Client: The target is a putative XRE-family plasmid maintenance system antidote protein from Thiocapsa.

Target sequence: MPIRDIAPVHPGEHLSEFLNELGIDPERAAADLRIPARRLDAVLAGAQGISADMALRLGRYFGTTPAFWMSLQSKYDLEQASDALSDEMNRIARVG

Starting binder: SEKKILKAKLKVLDYFYDHGYYPDLDFLKSLFGSKSERRKKIFEEAIEEGYYDNEDIFKVMEELRKVAKEELKEMQ

Predicted starting complex, target first:
């Protein structure tokens, strides 16, 4: 696949970039966010998405909006679904 | 720090740019739109002009990158 593949990027990769830029290891971040380390690790690994609860914590922690994190998750979810459902979507007629 | 947060935001934008992702204006505004008058102006002009297709979003992303990099140089 080309290196500029449009494949969706899990929000955890973006979260990892924030931690890396700030020099904060995941164990420290989980403690600061007041969540279990395994929960943060699952998000960073792409095994779990960003819930609204997580988005609120991350917004507070990094000084972003919570909506930013929810938007990353929404974009990921839509792209994953779009890739899986493209033929089916072509079969849905516009109402009216 | 504010500088490091802006660097992280730029990395998100660069990733989208490099991988051909064209997020909508609401997403870009959620990432960049709250603290800088220069960046706020970019969004106001884009909304006023009706910039919503991928070519328009690409121009907004380019302008955001330029302004954010200038702002990083000015931060102490």
């Amino acid at each position: 696949m080309p290196i500029r593949d449009i494949a969706p990027v899990h929000p955890g990769e973006h979260l990892s970039e924030f931690l890396n830029e700030l020099g904060i290891d995941p164990e420290r971040a989980a403690a600061d966010l007041r969540i279990p380390a395994r929960r943060l690790d699952a998000v960073l690994a792409g095994a779990q998405g960003i819930s609204a609860d997580m988005a609120l914590r991350l917004g507070r922690y990094f000084g972003t909006t919570p909506a930013f994190w929810m938007s990353l998750q929404s974009k990921y979810d839509l792209e994953q679904a779009s890739d899986a459902l493209s033929d089916e979507m072509n079969r849905i007629a516009r109402v009216g | 720090s504010e500088k490091k947060i802006l660097k992280a935001k730029l990395k998100v934008l660069d990733y989208f740019y490099d991988h051909g992702y064209y997020p909508d204006l609401d997403f870009l505004k959620s990432l960049f739109g709250s603290k800088s008058e220069r960046r706020k102006k970019i969004f106001e002009e884009a909304i006023e002009e009706g910039y919503y297709d991928n070519e328009d979003i690409f121009k907004v992303m380019e302008e955001l990158r330029k302004v954010a990099k200038e702002e990083l140089k000015e931060m102490q």

Consultant: All structures and binding changes here are computed by a model, not measured.

Client: What does S30V do to the binder?

Consultant: It is expected to help. In helix 2, Ser30 lies against target Phe68, whereas valine meets Ala67, a plausible partner for a small nonpolar group. Elsewhere, binder Lys9 reaches Phe68 as Phe27 leaves it, Tyr15 hydrogen-bonds to the target's Val9 backbone, and Tyr21 meets target Glu79. This mutant becomes the parent sequence.

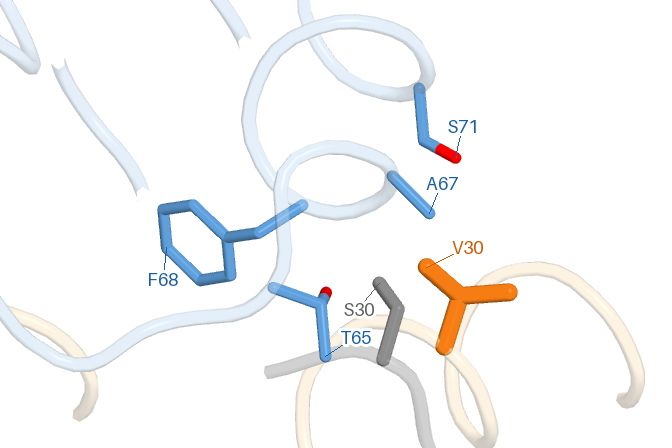
S30V near target Thr65, Ala67, Phe68 and Ser71, with the old side chain gray, the new one orange and target residues blue. Dashes in these pictures mark polar contacts in a single prediction; the description keeps to bonds found in a majority of the models.

Client: How about I5L+F43L?

Consultant: Predicted affinity decreases sharply, and the model finds no reliable placement for the binder. Ile5, in helix 1, sits against the target's hydrophobic Phe18, Leu22 and Phe62. Binder Phe43, in helix 3, has no consistent target contact, though it could support the fold. Either substitution might be responsible.

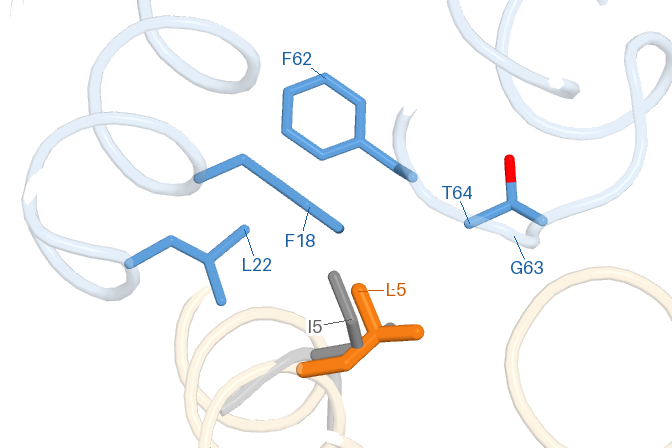
I5L beside target Phe18, Leu22 and Phe62.

Client: And Y21E?

Consultant: The calculation strongly disfavors it and yields no trustworthy complex. In this parent sequence, the binder's loop residue Tyr21 rests on target Glu79. Removing the ring and bringing a negative charge near that acid may be costly in this setting.

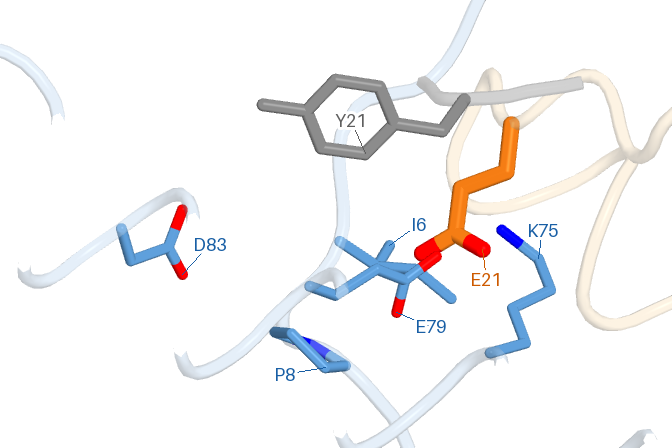
Y21E laid onto the earlier design's pose, near target Lys75 and Glu79.

Client: What happens with I5L+K9Y+F27Y?

Consultant: The combination is expected to hurt badly, and its binding mode is uncertain. Besides altering Ile5, it replaces binder Lys9, which touches target Phe68, and Phe27, which lies along target Ser71, Leu72 and Lys75. The tyrosines may be hard to accommodate, but their effects cannot be separated.

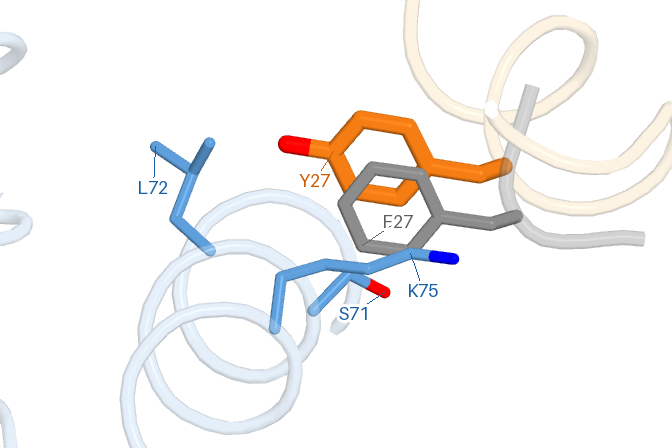
F27Y beside target Ser71, Leu72 and Lys75.

Client: Does D18N matter?

Consultant: Predicted affinity is essentially unchanged. Binder Asp18, in helix 1, only grazes target Arg4 and Ile6, and asparagine has no lasting contact. The charge seems to contribute little, and the parent sequence keeps Asp18.

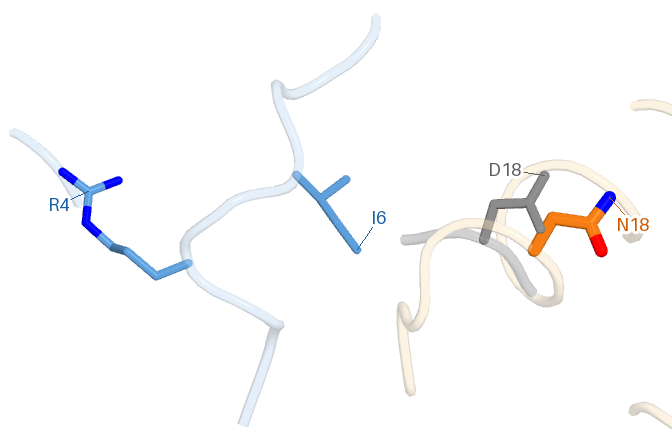
D18N near target Arg4 and Ile6.

Client: What about A8D+L31M?

Consultant: This pair is heavily disfavored, with no dependable pose. Binder Ala8 faces target Phe18, while Leu31 sits against target Phe68 and Leu72. Aspartate would put a charge against an aromatic ring, and methionine would reshape a hydrophobic contact. Either could be the cause.

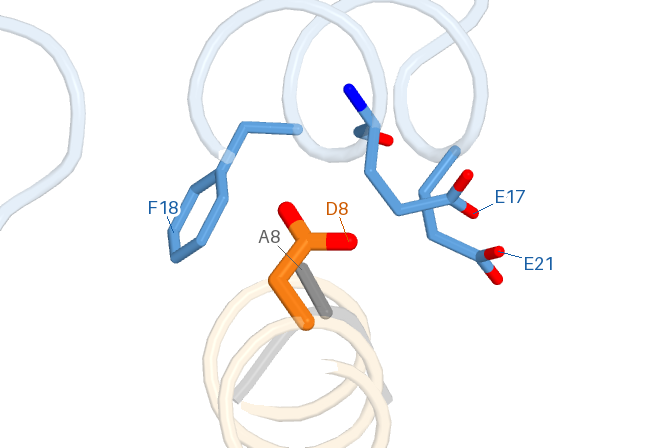
A8D laid onto the earlier design's pose, near target Glu17, Phe18 and Glu21.

Client: How does K9R+D18E fare?

Consultant: Predicted affinity falls steeply, and the model cannot settle on a complex. Both substitutions preserve charge. Binder Asp18 is peripheral, so I would suspect the bulkier arginine tip where Lys9 meets target Phe68, although this mutant does not isolate it.

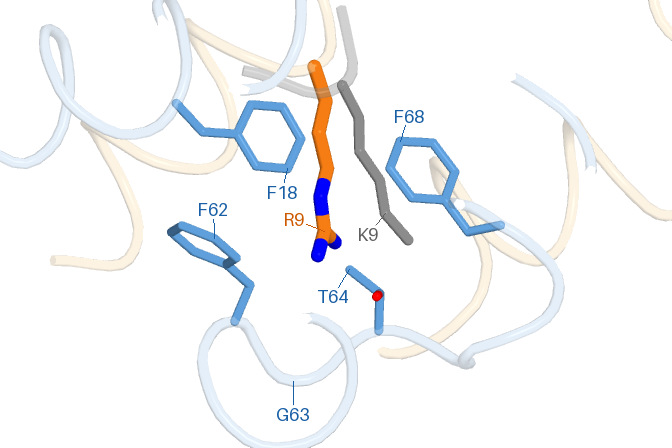
K9R near target Phe18, Phe62, Gly63 and Phe68.

Client: And I5L+A8W+F27S?

Consultant: It is expected to hurt severely, leaving no credible docked structure. Tryptophan needs far more room than binder Ala8 takes up against target Phe18, and serine removes the ring that covers target Leu72. Crowding and lost packing are both plausible, and the part played by Leu5 is unknown.

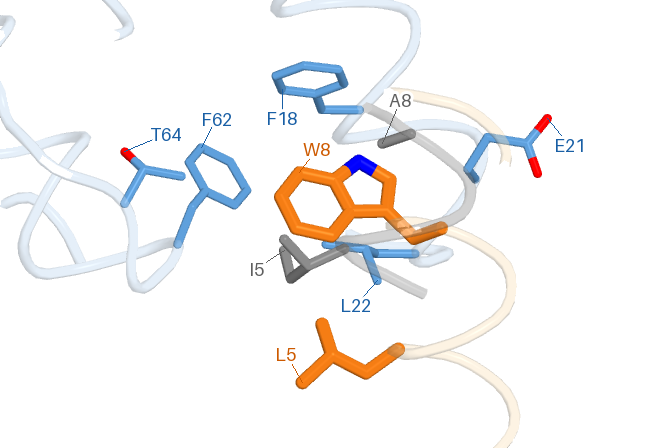
A8W and I5L near target Phe18, Glu21, Leu22 and Phe62.

Client: What comes of V12T+V30G+G33A?

Consultant: The calculation favors it, and the binder shifts on the target. Position 12 in helix 1 trades target His14 for Phe68. Gly30 gives up valine's contact with Ala67 and forms a backbone-to-backbone hydrogen bond with target Thr65. In the following loop, Ala33 touches target Thr64, where glycine had no stable contact.

Binder Lys9 moves from Phe68 to Phe18 and hydrogen-bonds to the target's Gly63 backbone. Binder Phe27 regains Phe68, while Ile5 loses Phe18 and Phe62. Having no side chain at position 30 may let the backbones approach, but the credit belongs to the set, which all enters the parent sequence.

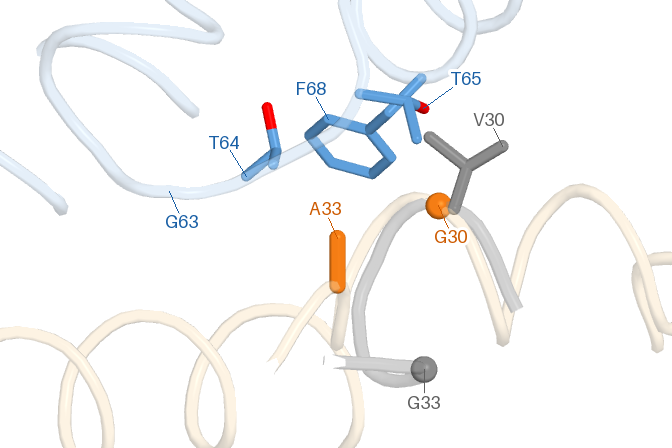
V30G and G33A near target Gly63, Thr64, Thr65 and Phe68, with the old binder laid onto the new pose.

Client: What does T12V+F32P+F58Y do?

Consultant: Predicted affinity drops a long way, with no convincing pose. Binder Thr12 touches target Phe68, but earlier parent sequences tolerated valine there. Binder Phe32 and Phe58, in helices 2 and 4, make no regular target contact. Proline could distort helix 2 near Gly30 and Ala33, so a folding problem is one possibility.

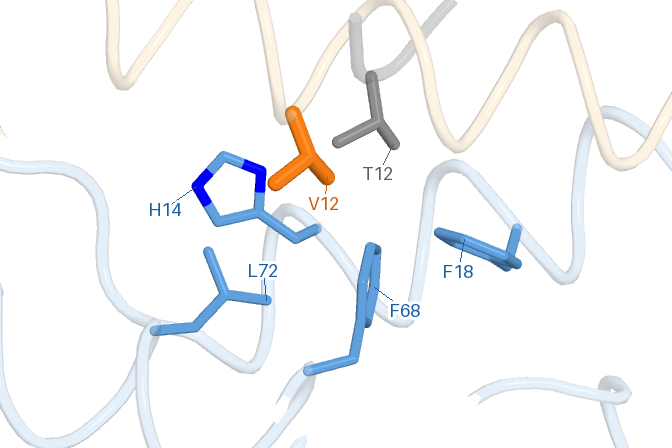
T12V among target His14, Phe18, Phe68 and Leu72.

Client: How about A8L+K11R?

Consultant: This mutant is expected to hurt. Leu8 keeps alanine's contacts with target Phe18 and Glu21 and adds Leu22, while Arg11 retains lysine's salt bridges to target Glu17 and Glu21. However, binder Lys4, Lys7 and Lys9 lose their packing against target Leu22, Glu21 and Phe18, respectively. The larger side chains may hold helix 1 away from the surface.

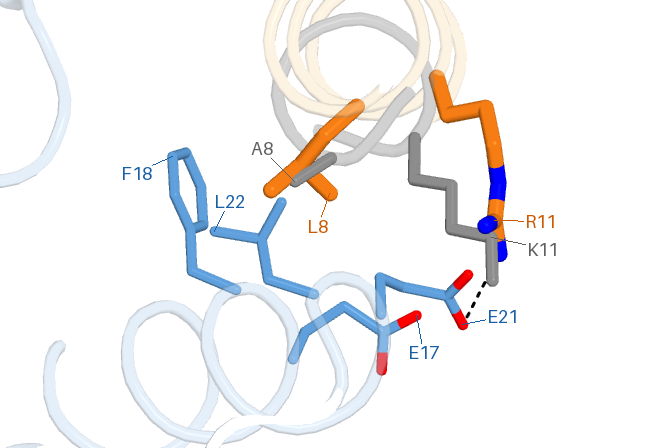
A8L and K11R beside target Glu17, Phe18, Glu21 and Leu22.

Client: And K4R?

Consultant: The calculation is indifferent to it. Near the start of helix 1, arginine leans on target Leu22 as lysine does and adds a hydrogen bond to its backbone. Such an exposed bond may gain little over bonding to water. Lys4 stays.

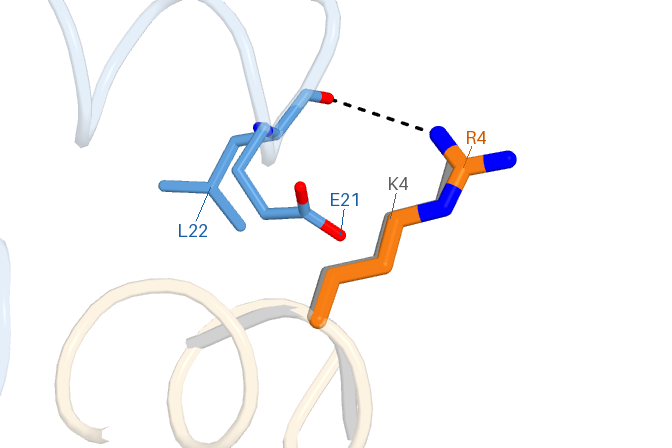
K4R beside target Glu21 and Leu22.

Client: What is the result for I5M+A8W+L31R?

Consultant: Predicted affinity decreases greatly, and the pose is unresolved. Binder Ile5 touches target Leu22, Ala8 fits against Phe18 and Glu21, and Leu31 covers Phe68. Tryptophan could crowd helix 1 and arginine brings charge to a hydrophobic spot, but no single substitution can be blamed.

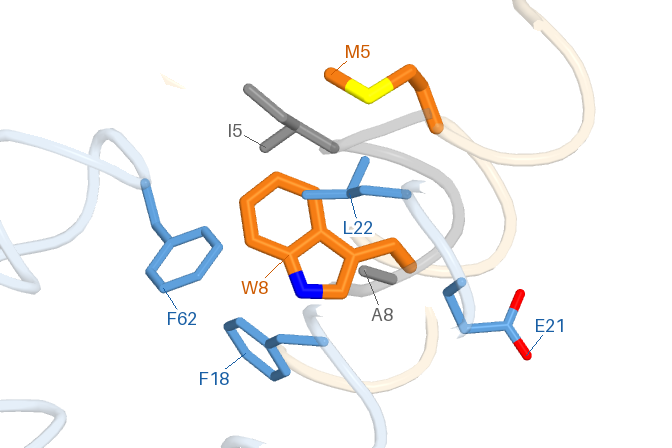
A8W and I5M near target Phe18, Glu21, Leu22 and Phe62.

Client: Does K4H change anything?

Consultant: It is expected neither to help nor to hurt appreciably. Histidine maintains lysine's contact with target Leu22 and also touches target Glu21. This edge position appears tolerant, and the parent sequence stays the same.

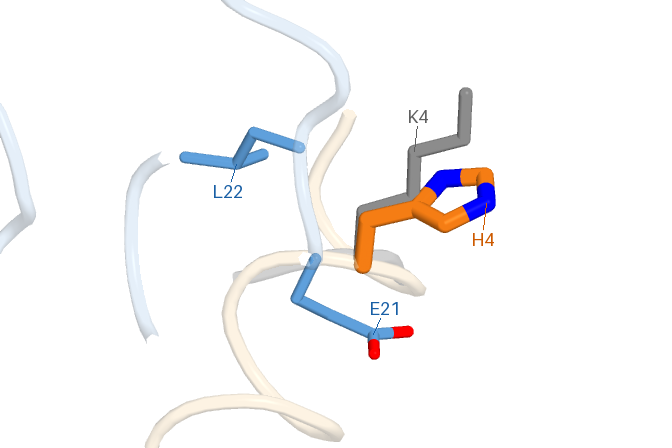
K4H beside target Glu21 and Leu22.

Client: What about K7R+K9N+F27V?

Consultant: The calculation disfavors it by a wide margin. Arg7 still meets target Glu21, but Asn9 only brushes Phe18 and lacks lysine's hydrogen bond to Gly63. Val27 keeps Ser71 while losing the ring's contacts with Phe68 and Leu72. Binder Ile5 regains target Phe62, yet the shorter side chains at 9 and 27 probably give up more.

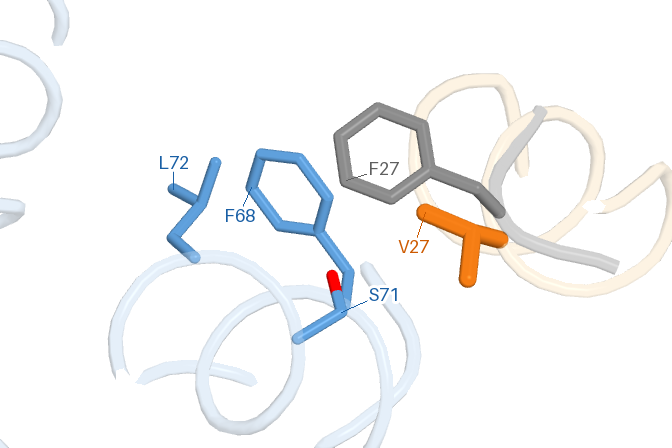
F27V near target Phe68, Ser71 and Leu72.

Client: How does K4L+Y21E fare?

Consultant: Predicted affinity increases. Leucine replaces lysine against target Leu22, a natural hydrophobic pairing. Binder Tyr21 rests on target Lys75 in this parent sequence, and glutamate turns that contact into a salt bridge, despite the like charge of target Glu79 nearby. Y21E alone was strongly disfavored earlier, so the shifted pose or Leu4 may make the difference. Both substitutions carry forward.

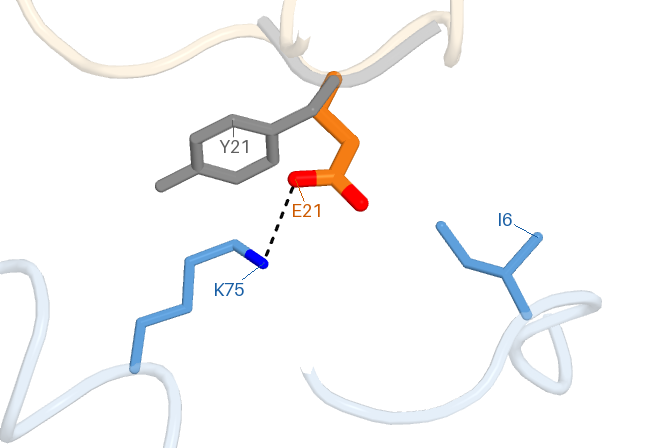
Y21E near target Ile6 and Lys75.

Client: And I5L+Y15F?

Consultant: The pair is expected to help, and both are kept. Ile5 touches only target Leu22, whereas Leu5 also reaches Phe18 and Phe62. In helix 1, Phe15 keeps tyrosine's contacts with target Val9 and His14 and adds Ile6. Binder Lys9 also gains a hydrogen bond to the target's Phe62 backbone. Fuller nonpolar packing may explain the gain. I5L also appeared in strongly disfavored mutants, so its value may depend on the pose and accompanying substitutions.

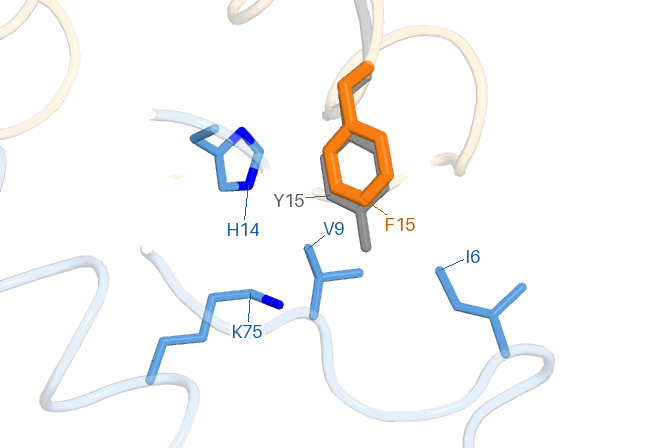
Y15F near target Ile6, Val9 and His14.

Client: Which design comes out best overall?

Consultant: That last mutant, which carries K4L+I5L+V12T+Y15F+Y21E+S30G+G33A relative to the start. Its predicted affinity is far higher, and its interface is modelled with confidence.

Final binder: SEKLLLKAKLKTLDFFYDHGEYPDLDFLKGLFASKSERRKKIFEEAIEEGYYDNEDIFKVMEELRKVAKEELKEMQ

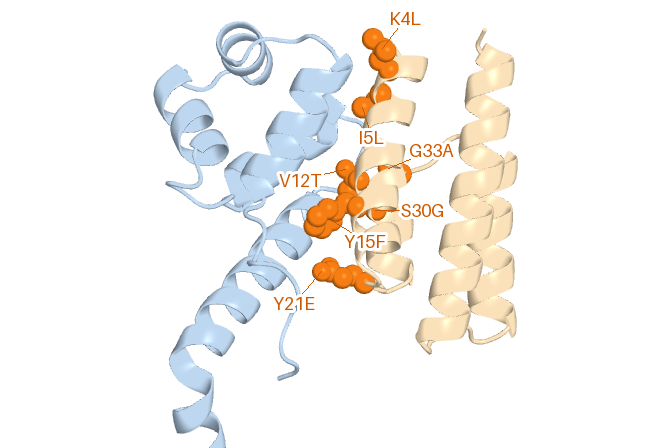
The final complex, with the target pale blue, the binder pale orange and side chains that differ from the start as orange spheres.

Client: What does this target want from a binder?

Consultant: The predictions favor nonpolar coverage from helices 1 and 2. Binder Leu4, Leu5 and a small Ala8 cover the patch formed by target Phe18, Leu22 and Phe62. Thr12, Phe16, Phe27 and Leu31 cover the region around target Phe68 and Leu72, and Phe15 meets target Ile6, Val9 and His14.

Around that core, they favor a long Lys9 reaching the target backbone at Phe62 and Gly63, and a positive side chain at 11 for target Glu17 and Glu21. Small Gly30 and Ala33 suit the target's loop at Thr64 and Thr65. Binder Glu21 pairs with target Lys75, but is favored only alongside Leu4 in the shifted pose.

The calculation suggests avoiding bulk or charge at binder position 8, substitutes for Lys9, Phe27 or Leu31, and proline in helix 2. Those cautions all come from combined substitutions, so each is less certain on its own.